# Editing a minibinder against a PPOX class probable F420-dependent enzyme

The binder covered a mixed surface of strands, loops and short helical stretches on its target, a PPOX class probable F420-dependent enzyme from Actinomycetes. Tryptophans, tyrosines and small nonpolar residues lay there alongside several arginines.

Target sequence: MSKPDIPSEVVELLKKPNPAVMATVRPDGAPVSVATWYLWDDGRILLNLDAGRKRLEHLRADPRVSLTVLDSDSWYRHVSLQGTVTIEPDPDLSGIDRLSRHYTDKPYPDRDRPRVNAWLDIDTYHTWG

Starting binder, a 74-residue minibinder: NDDVLSEEEAREIVRYGILLAEKIGDYEKARKILEAVGNGPKAALIAIFFFSLMLGKHPDDLTLEDVKREYRSN

All structures here were computed, and every statement about binding is a prediction drawn from the modelled interface, not a measurement. Each step edited the best design so far, called the parent, and was compared with it.

## The binder's loops and helices

Step 1 combined V37L/K57G/D60E. Binder V37, in helix 2, had rested against target W75, while K57 only grazed target W37 and Y108. Binder D60 had formed a salt bridge with target R115 and hydrogen bonds involving the backbone at target D50 and R53. The variant was predicted to bind far more weakly. It could not be placed reliably on the target, so no new contacts could be read and no single edit blamed.

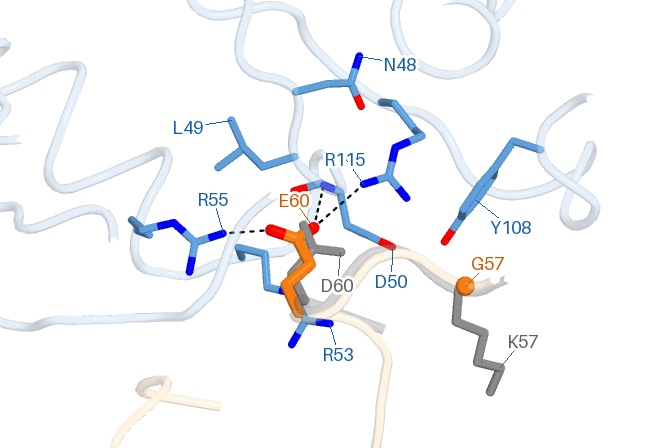
The binder's D60E and K57G edits near target D50, R53, Y108 and R115, with old side chains in gray, new ones in orange and target residues in blue. The close-ups each come from a single predicted structure, whose polar contacts are dashed; the discussion ignores those that don't recur across predictions.

Step 2 introduced V4T/L53H/P59Y. Binder V4 had lightly brushed target V32, S33 and V34, L53 had leaned on target Y103, and P59 had lain across target A35, T36 and W37. The modelled interaction got weaker, and the parent was kept. The binder's position was again uncertain, leaving the effects of the three edits unresolved.

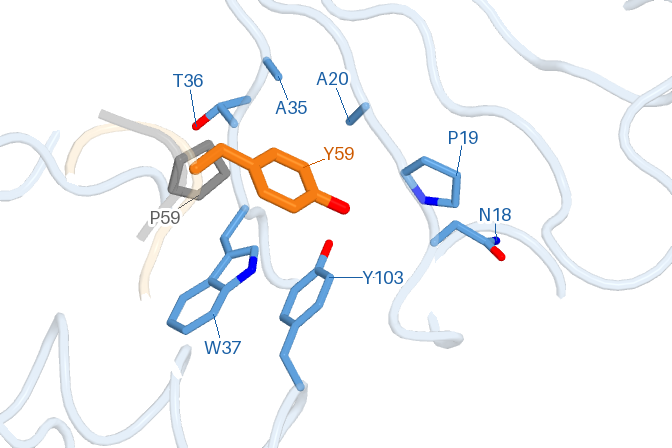
The binder's P59Y edit beside target A35, T36 and W37.

In step 3, D3E lengthened an acidic side chain near the binder's N-terminus, where the aspartate had lain against target R53 and R55 and formed salt bridges with them. Predicted binding was essentially unchanged, so the edit was not kept. The glutamate instead hydrogen-bonded to the backbone of target K54 and R55 and touched K54, while binder V37 lost contact with target W75. One set of polar contacts seemed to have been traded for another of similar worth.

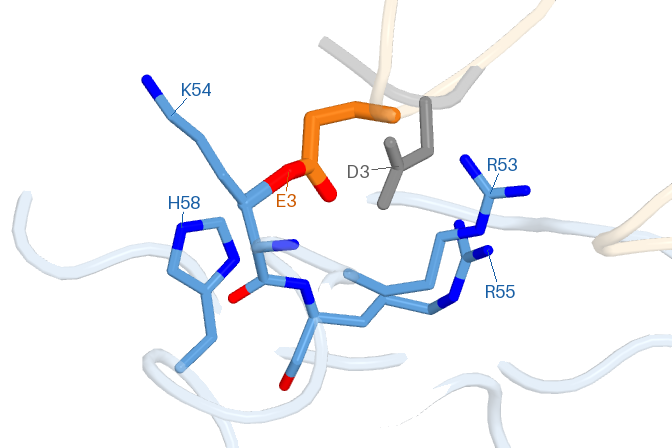
The binder's D3E edit with target R53, K54 and R55.

## Around target W37

Step 4 made S52L in helix 3, replacing a serine that had hydrogen-bonded to target W37. The modelled interaction became much weaker, and no dependable bound arrangement emerged. Leucine cannot form that hydrogen bond, and its branched side chain may have been awkward to fit beside the indole ring.

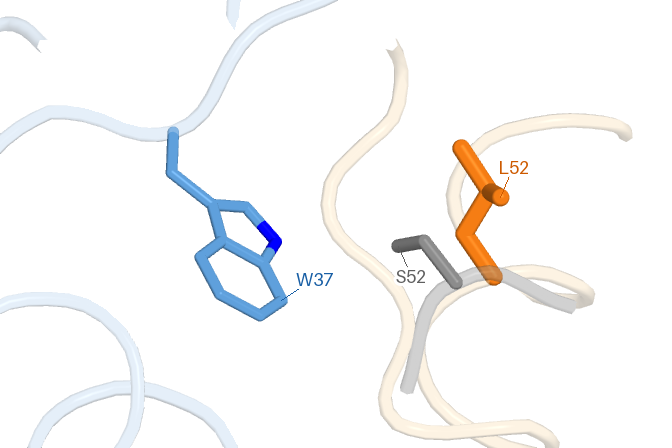
The binder's S52L edit next to target W37.

Step 5 tried S52M, again in place of the serine bonded to target W37. This design was predicted to bind about as tightly as the parent, which stayed. Methionine settled against target W37 and Y103, although binder V37 left target W75 and binder L45 left target A35. The serine's hydrogen bond was apparently replaceable, and an unbranched, flexible chain could probably bend into a space that did not suit leucine.

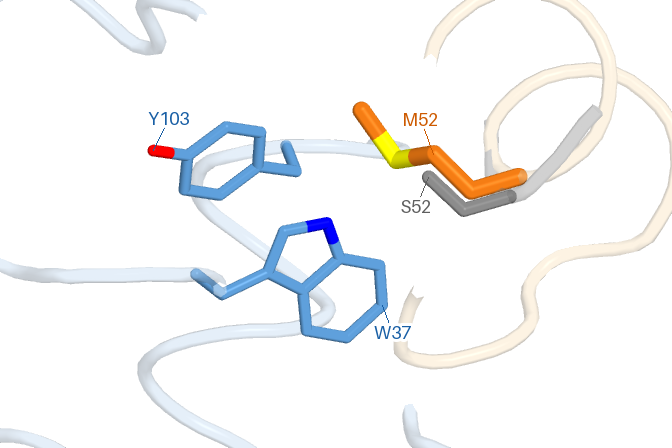
The binder's S52M edit with target W37 and Y103.

Step 6 exchanged the same serine, and its bond to target W37, through S52W. Predicted binding fell sharply, and the complex was too uncertain to yield contacts. Taken together, the substitutions suggested a confined site that admitted a small or pliable residue but not a branched or bulky, rigid one.

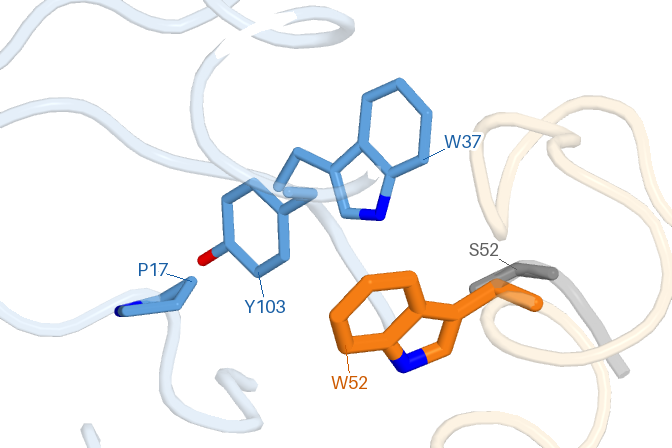
The binder's S52W edit among target P17, W37 and Y103.

Step 7 was P59H, in the loop after helix 3, where proline had covered target A35, T36 and W37. The modelled interaction held about steady, and the edit was set aside. Histidine covered the same residues. Elsewhere, binder N1 gained a backbone hydrogen bond with target K54, binder K42 reached target L70, and binder K32 met target W75 as V37 left it. Covering this patch may have mattered more than the proline ring itself.

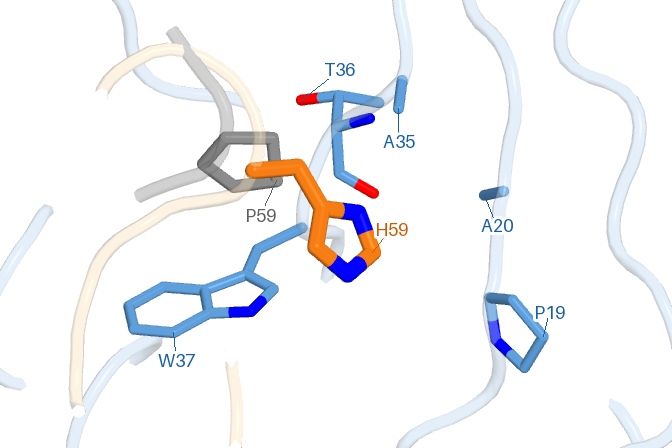
The binder's P59H edit beside target A35, T36 and W37.

## The W75 patch and the loop facing T36

Step 8 made K42I in helix 3, at a lysine with no consistent contact on the target. The variant was predicted to bind far more tightly and became the parent. Isoleucine lay against target W75, while binder V37 lost its contact there. A compact nonpolar side chain probably covered the indole better than a long, mobile one whose charge is costly to bury.

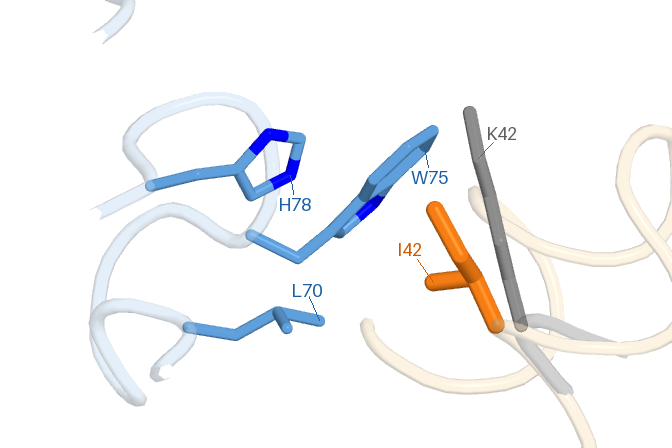
The binder's K42I edit near target L70, W75 and H78.

Step 9 tested H58P. The binder's histidine had hydrogen-bonded to target T36 and the backbone of N48, bonded through its own backbone to target Y108, and touched target T36, W37, I96, Y108 and R115. The modelled interaction weakened, and the edit was dropped. Proline retained only contact with target W37 and Y108. Binder D60 shifted from target D50 and R115 toward A35 and R55. Proline has neither a polar side chain nor a backbone NH, so the missing hydrogen bonds were a likely cause.

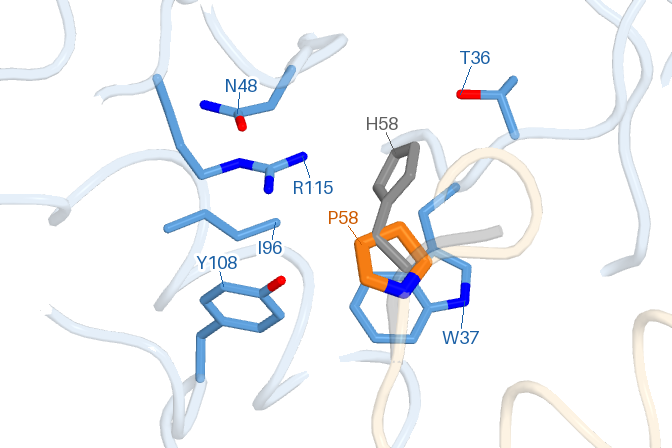
The binder's H58P edit with target T36, W37, N48 and Y108.

In step 10, A36D changed a helix 2 alanine that had only skimmed target W75. The design was predicted to bind more weakly and was not carried forward. The aspartate found no lasting partner. Placing a carboxylate near a nonpolar patch, with nothing to offset its charge, may have been the cost.

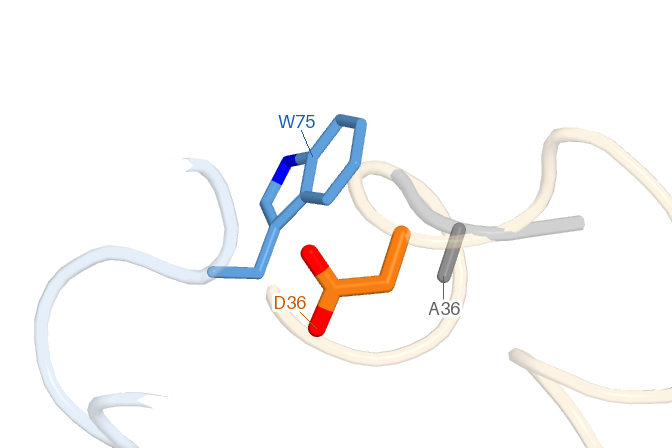
The binder's A36D edit near target W75.

Step 11 made I42W, replacing the isoleucine that lay against target W75. The modelled interaction got weaker, so isoleucine stayed. The tryptophan touched target L70 instead of W75. The larger ring system perhaps could not fit where isoleucine had, which suggested that reaching W75 counted for more than nonpolar bulk.

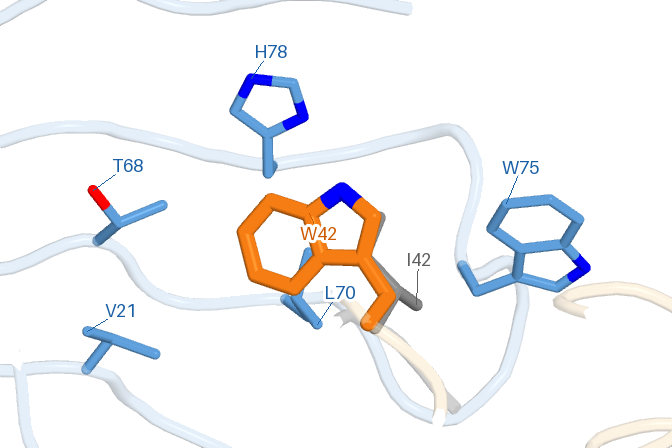
The binder's I42W edit with target V21, L70 and W75.

Step 12 applied H58N to the histidine that had bonded to target T36, N48 and Y108 and also touched W37, I96 and R115. Tighter binding was predicted, and this became the parent. Asparagine preserved those hydrogen bonds, added one to the backbone of target W37, and stayed against W37 and Y108, though not I96 or R115. Binder D60 gave up its bond to target D50 but gained bonds to A35 and T36 and contact with R55, while binder D3 lost its salt bridge to target R53. The small amide, able to donate and accept hydrogen bonds, seemed well matched to the exposed target backbone. Proline had shifted D60 similarly, so that shift alone was unlikely to explain the gain.

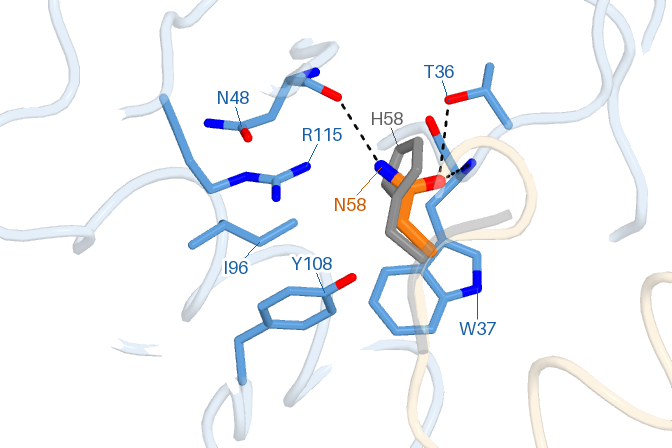
The binder's H58N edit with target T36, W37, N48 and Y108.

## The helix faces and the arginine cluster

Step 13 combined D3W/I48Y/F49L. Binder D3 had touched target V34 and R53 and paired with R55, I48 had made marginal contact with target A35, and F49 had nestled among target P19, A20, W37 and Y103. The modelled interaction became far weaker, with no trustworthy placement of the binder. A lost charge, added bulk or a lost aromatic ring could each have contributed, and the step could not separate them.

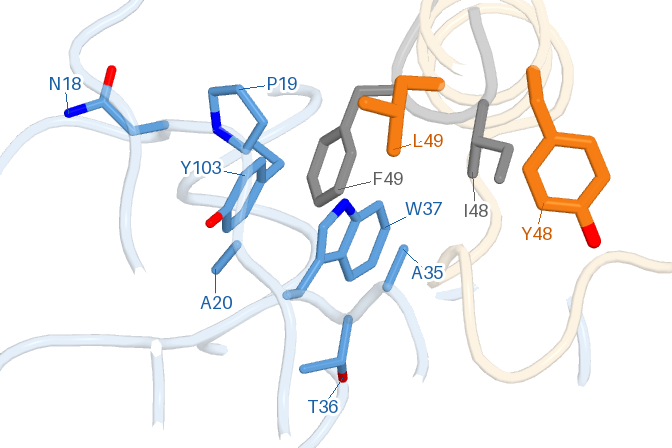
The binder's F49L and I48Y edits near target P19, A35, W37 and Y103.

Step 14 made A36F, at an alanine that by now sat against target W75. Predicted binding stayed level, and the parent was retained. Phenylalanine touched target W75 and Y76, and binder L45 and I46 also reached W75, but binder F49 came away from target W37. These changes may have cancelled out. The position seemed to tolerate a nonpolar ring better than it had a negative charge.

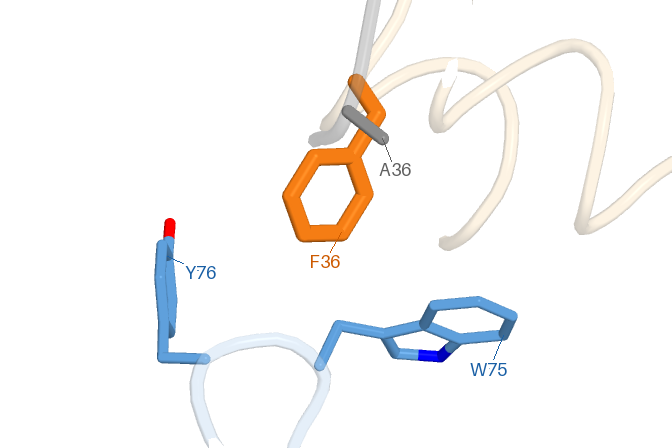
The binder's A36F edit with target W75 and Y76.

In step 15, F49Y added a hydroxyl to the ring lying among target P19, A20, W37 and Y103. The modelled interaction was about as strong as before, and the edit was not adopted. Tyrosine hydrogen-bonded to the backbone of target P17 and touched N18, P19, S72 and Y103. Binder D3 gained bonds to the backbone of target K54 and R55, but binder S52 lost its bond to target W37 and binder D60 its bond to target T36. The new polar contacts appeared only to balance the lost ones.

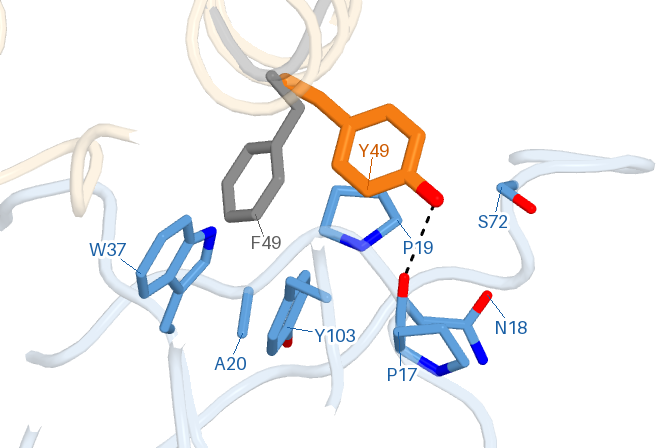
The binder's F49Y edit with target P17, P19, S72 and Y103.

Step 16 made D60E on its own. The aspartate had bonded through its backbone to target A35 and R53, hydrogen-bonded to T36, and lain against R55 in a salt bridge. The variant was predicted to bind more weakly and was discarded. Glutamate kept all those bonds, but rested against target T36 instead of R55. The contacts did little to explain the loss, though the longer chain may have fitted less comfortably.

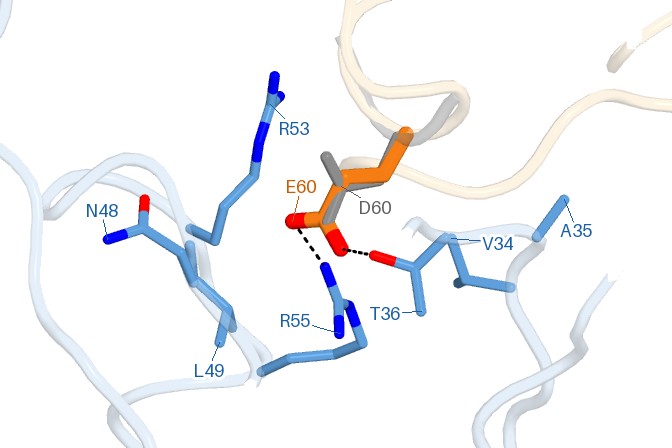
The binder's D60E edit with target A35, T36, R53 and R55.

Step 17 introduced V4A/I42H/L53K. Binder V4 had grazed target V32 and V34, I42 had touched target L70 and W75, and L53 had leaned on target Y103. The modelled interaction got stronger, and all three edits passed into the new parent. Alanine remained peripheral, histidine kept contact with target W75, and lysine hydrogen-bonded to the backbone of target Y103. Binder D3 gained bonds to the backbone of target K54 and R55, while binder F49 left target W37 and binder D60 lost its bond to target T36. The lysine's bond and histidine's modest ring against W75 were both plausible contributors, but no edit could be credited alone.

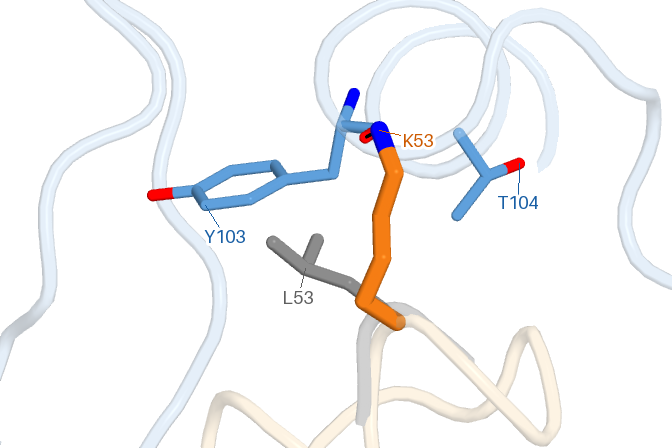
The binder's L53K edit beside target Y103 and T104.

Step 18 reversed a charge with D60R. The aspartate had formed salt bridges with target R53 and R55, along with backbone-mediated bonds to A35 and R53. Much weaker binding was predicted, and the parent stood. Arginine kept the backbone bonds, hydrogen-bonded to target T36 and touched target V34 and L49. The salt bridges disappeared, however, as did binder D3's contact with target K54 and its backbone bonds there and at R55. A long, positive side chain probably suited this arginine-rich site poorly in both size and charge.

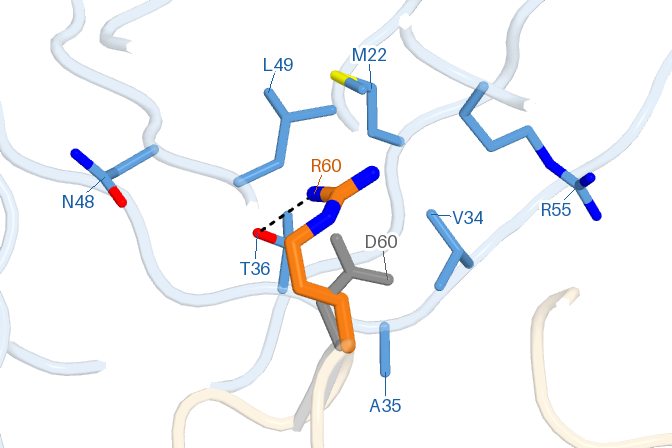
The binder's D60R edit among target V34, T36, L49 and R55.

## The assembled interface

The best design came from step 17 and differed from the start by V4A/K42H/L53K/H58N, having reached position 42's histidine by way of isoleucine. It was predicted to bind far more tightly than the starting binder, and its interface was modelled with confidence.

Final binder: NDDALSEEEAREIVRYGILLAEKIGDYEKARKILEAVGNGPHAALIAIFFFSKMLGKNPDDLTLEDVKREYRSN

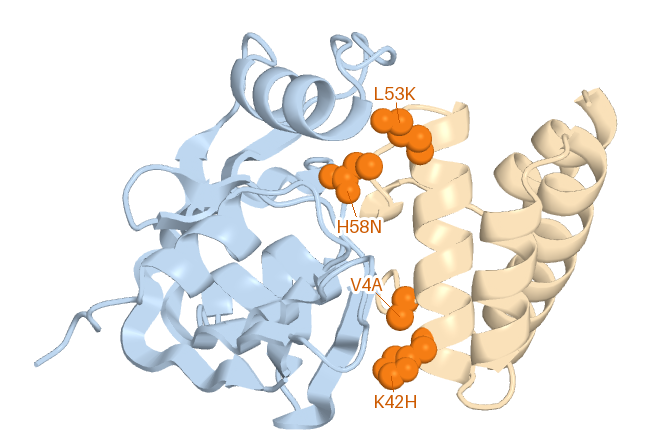
The whole final complex, with the target in pale blue, the binder in pale orange and the side chains that differ from the start as orange spheres.

## What this target wants

The predictions favored a loop at binder positions 58 to 61 that combined hydrogen bonding with negative charge. Asparagine was the best residue tried at 58, bonding to target T36, W37, N48 and Y108, whereas proline was unfavorable. Proline or histidine at 59 covered target A35 to W37. Position 60 called for aspartate facing target R53 and R55, with glutamate worse and arginine far worse. Binder D61, never varied, paired with target R53 and R115, and either acidic residue served at position 3.

Along helix 3, the models favored an uncharged, medium-sized side chain at 42 against target W75, flanked by binder L45 and I46. Isoleucine had direct support over lysine and tryptophan, while histidine at 42 and lysine at 53 were supported only as part of a combined change. Phenylalanine or tyrosine suited position 49 over target P19, and serine or methionine suited 52 beside target W37. The predictions argued against leucine or tryptophan at 52, and against aspartate at 36 near target W75.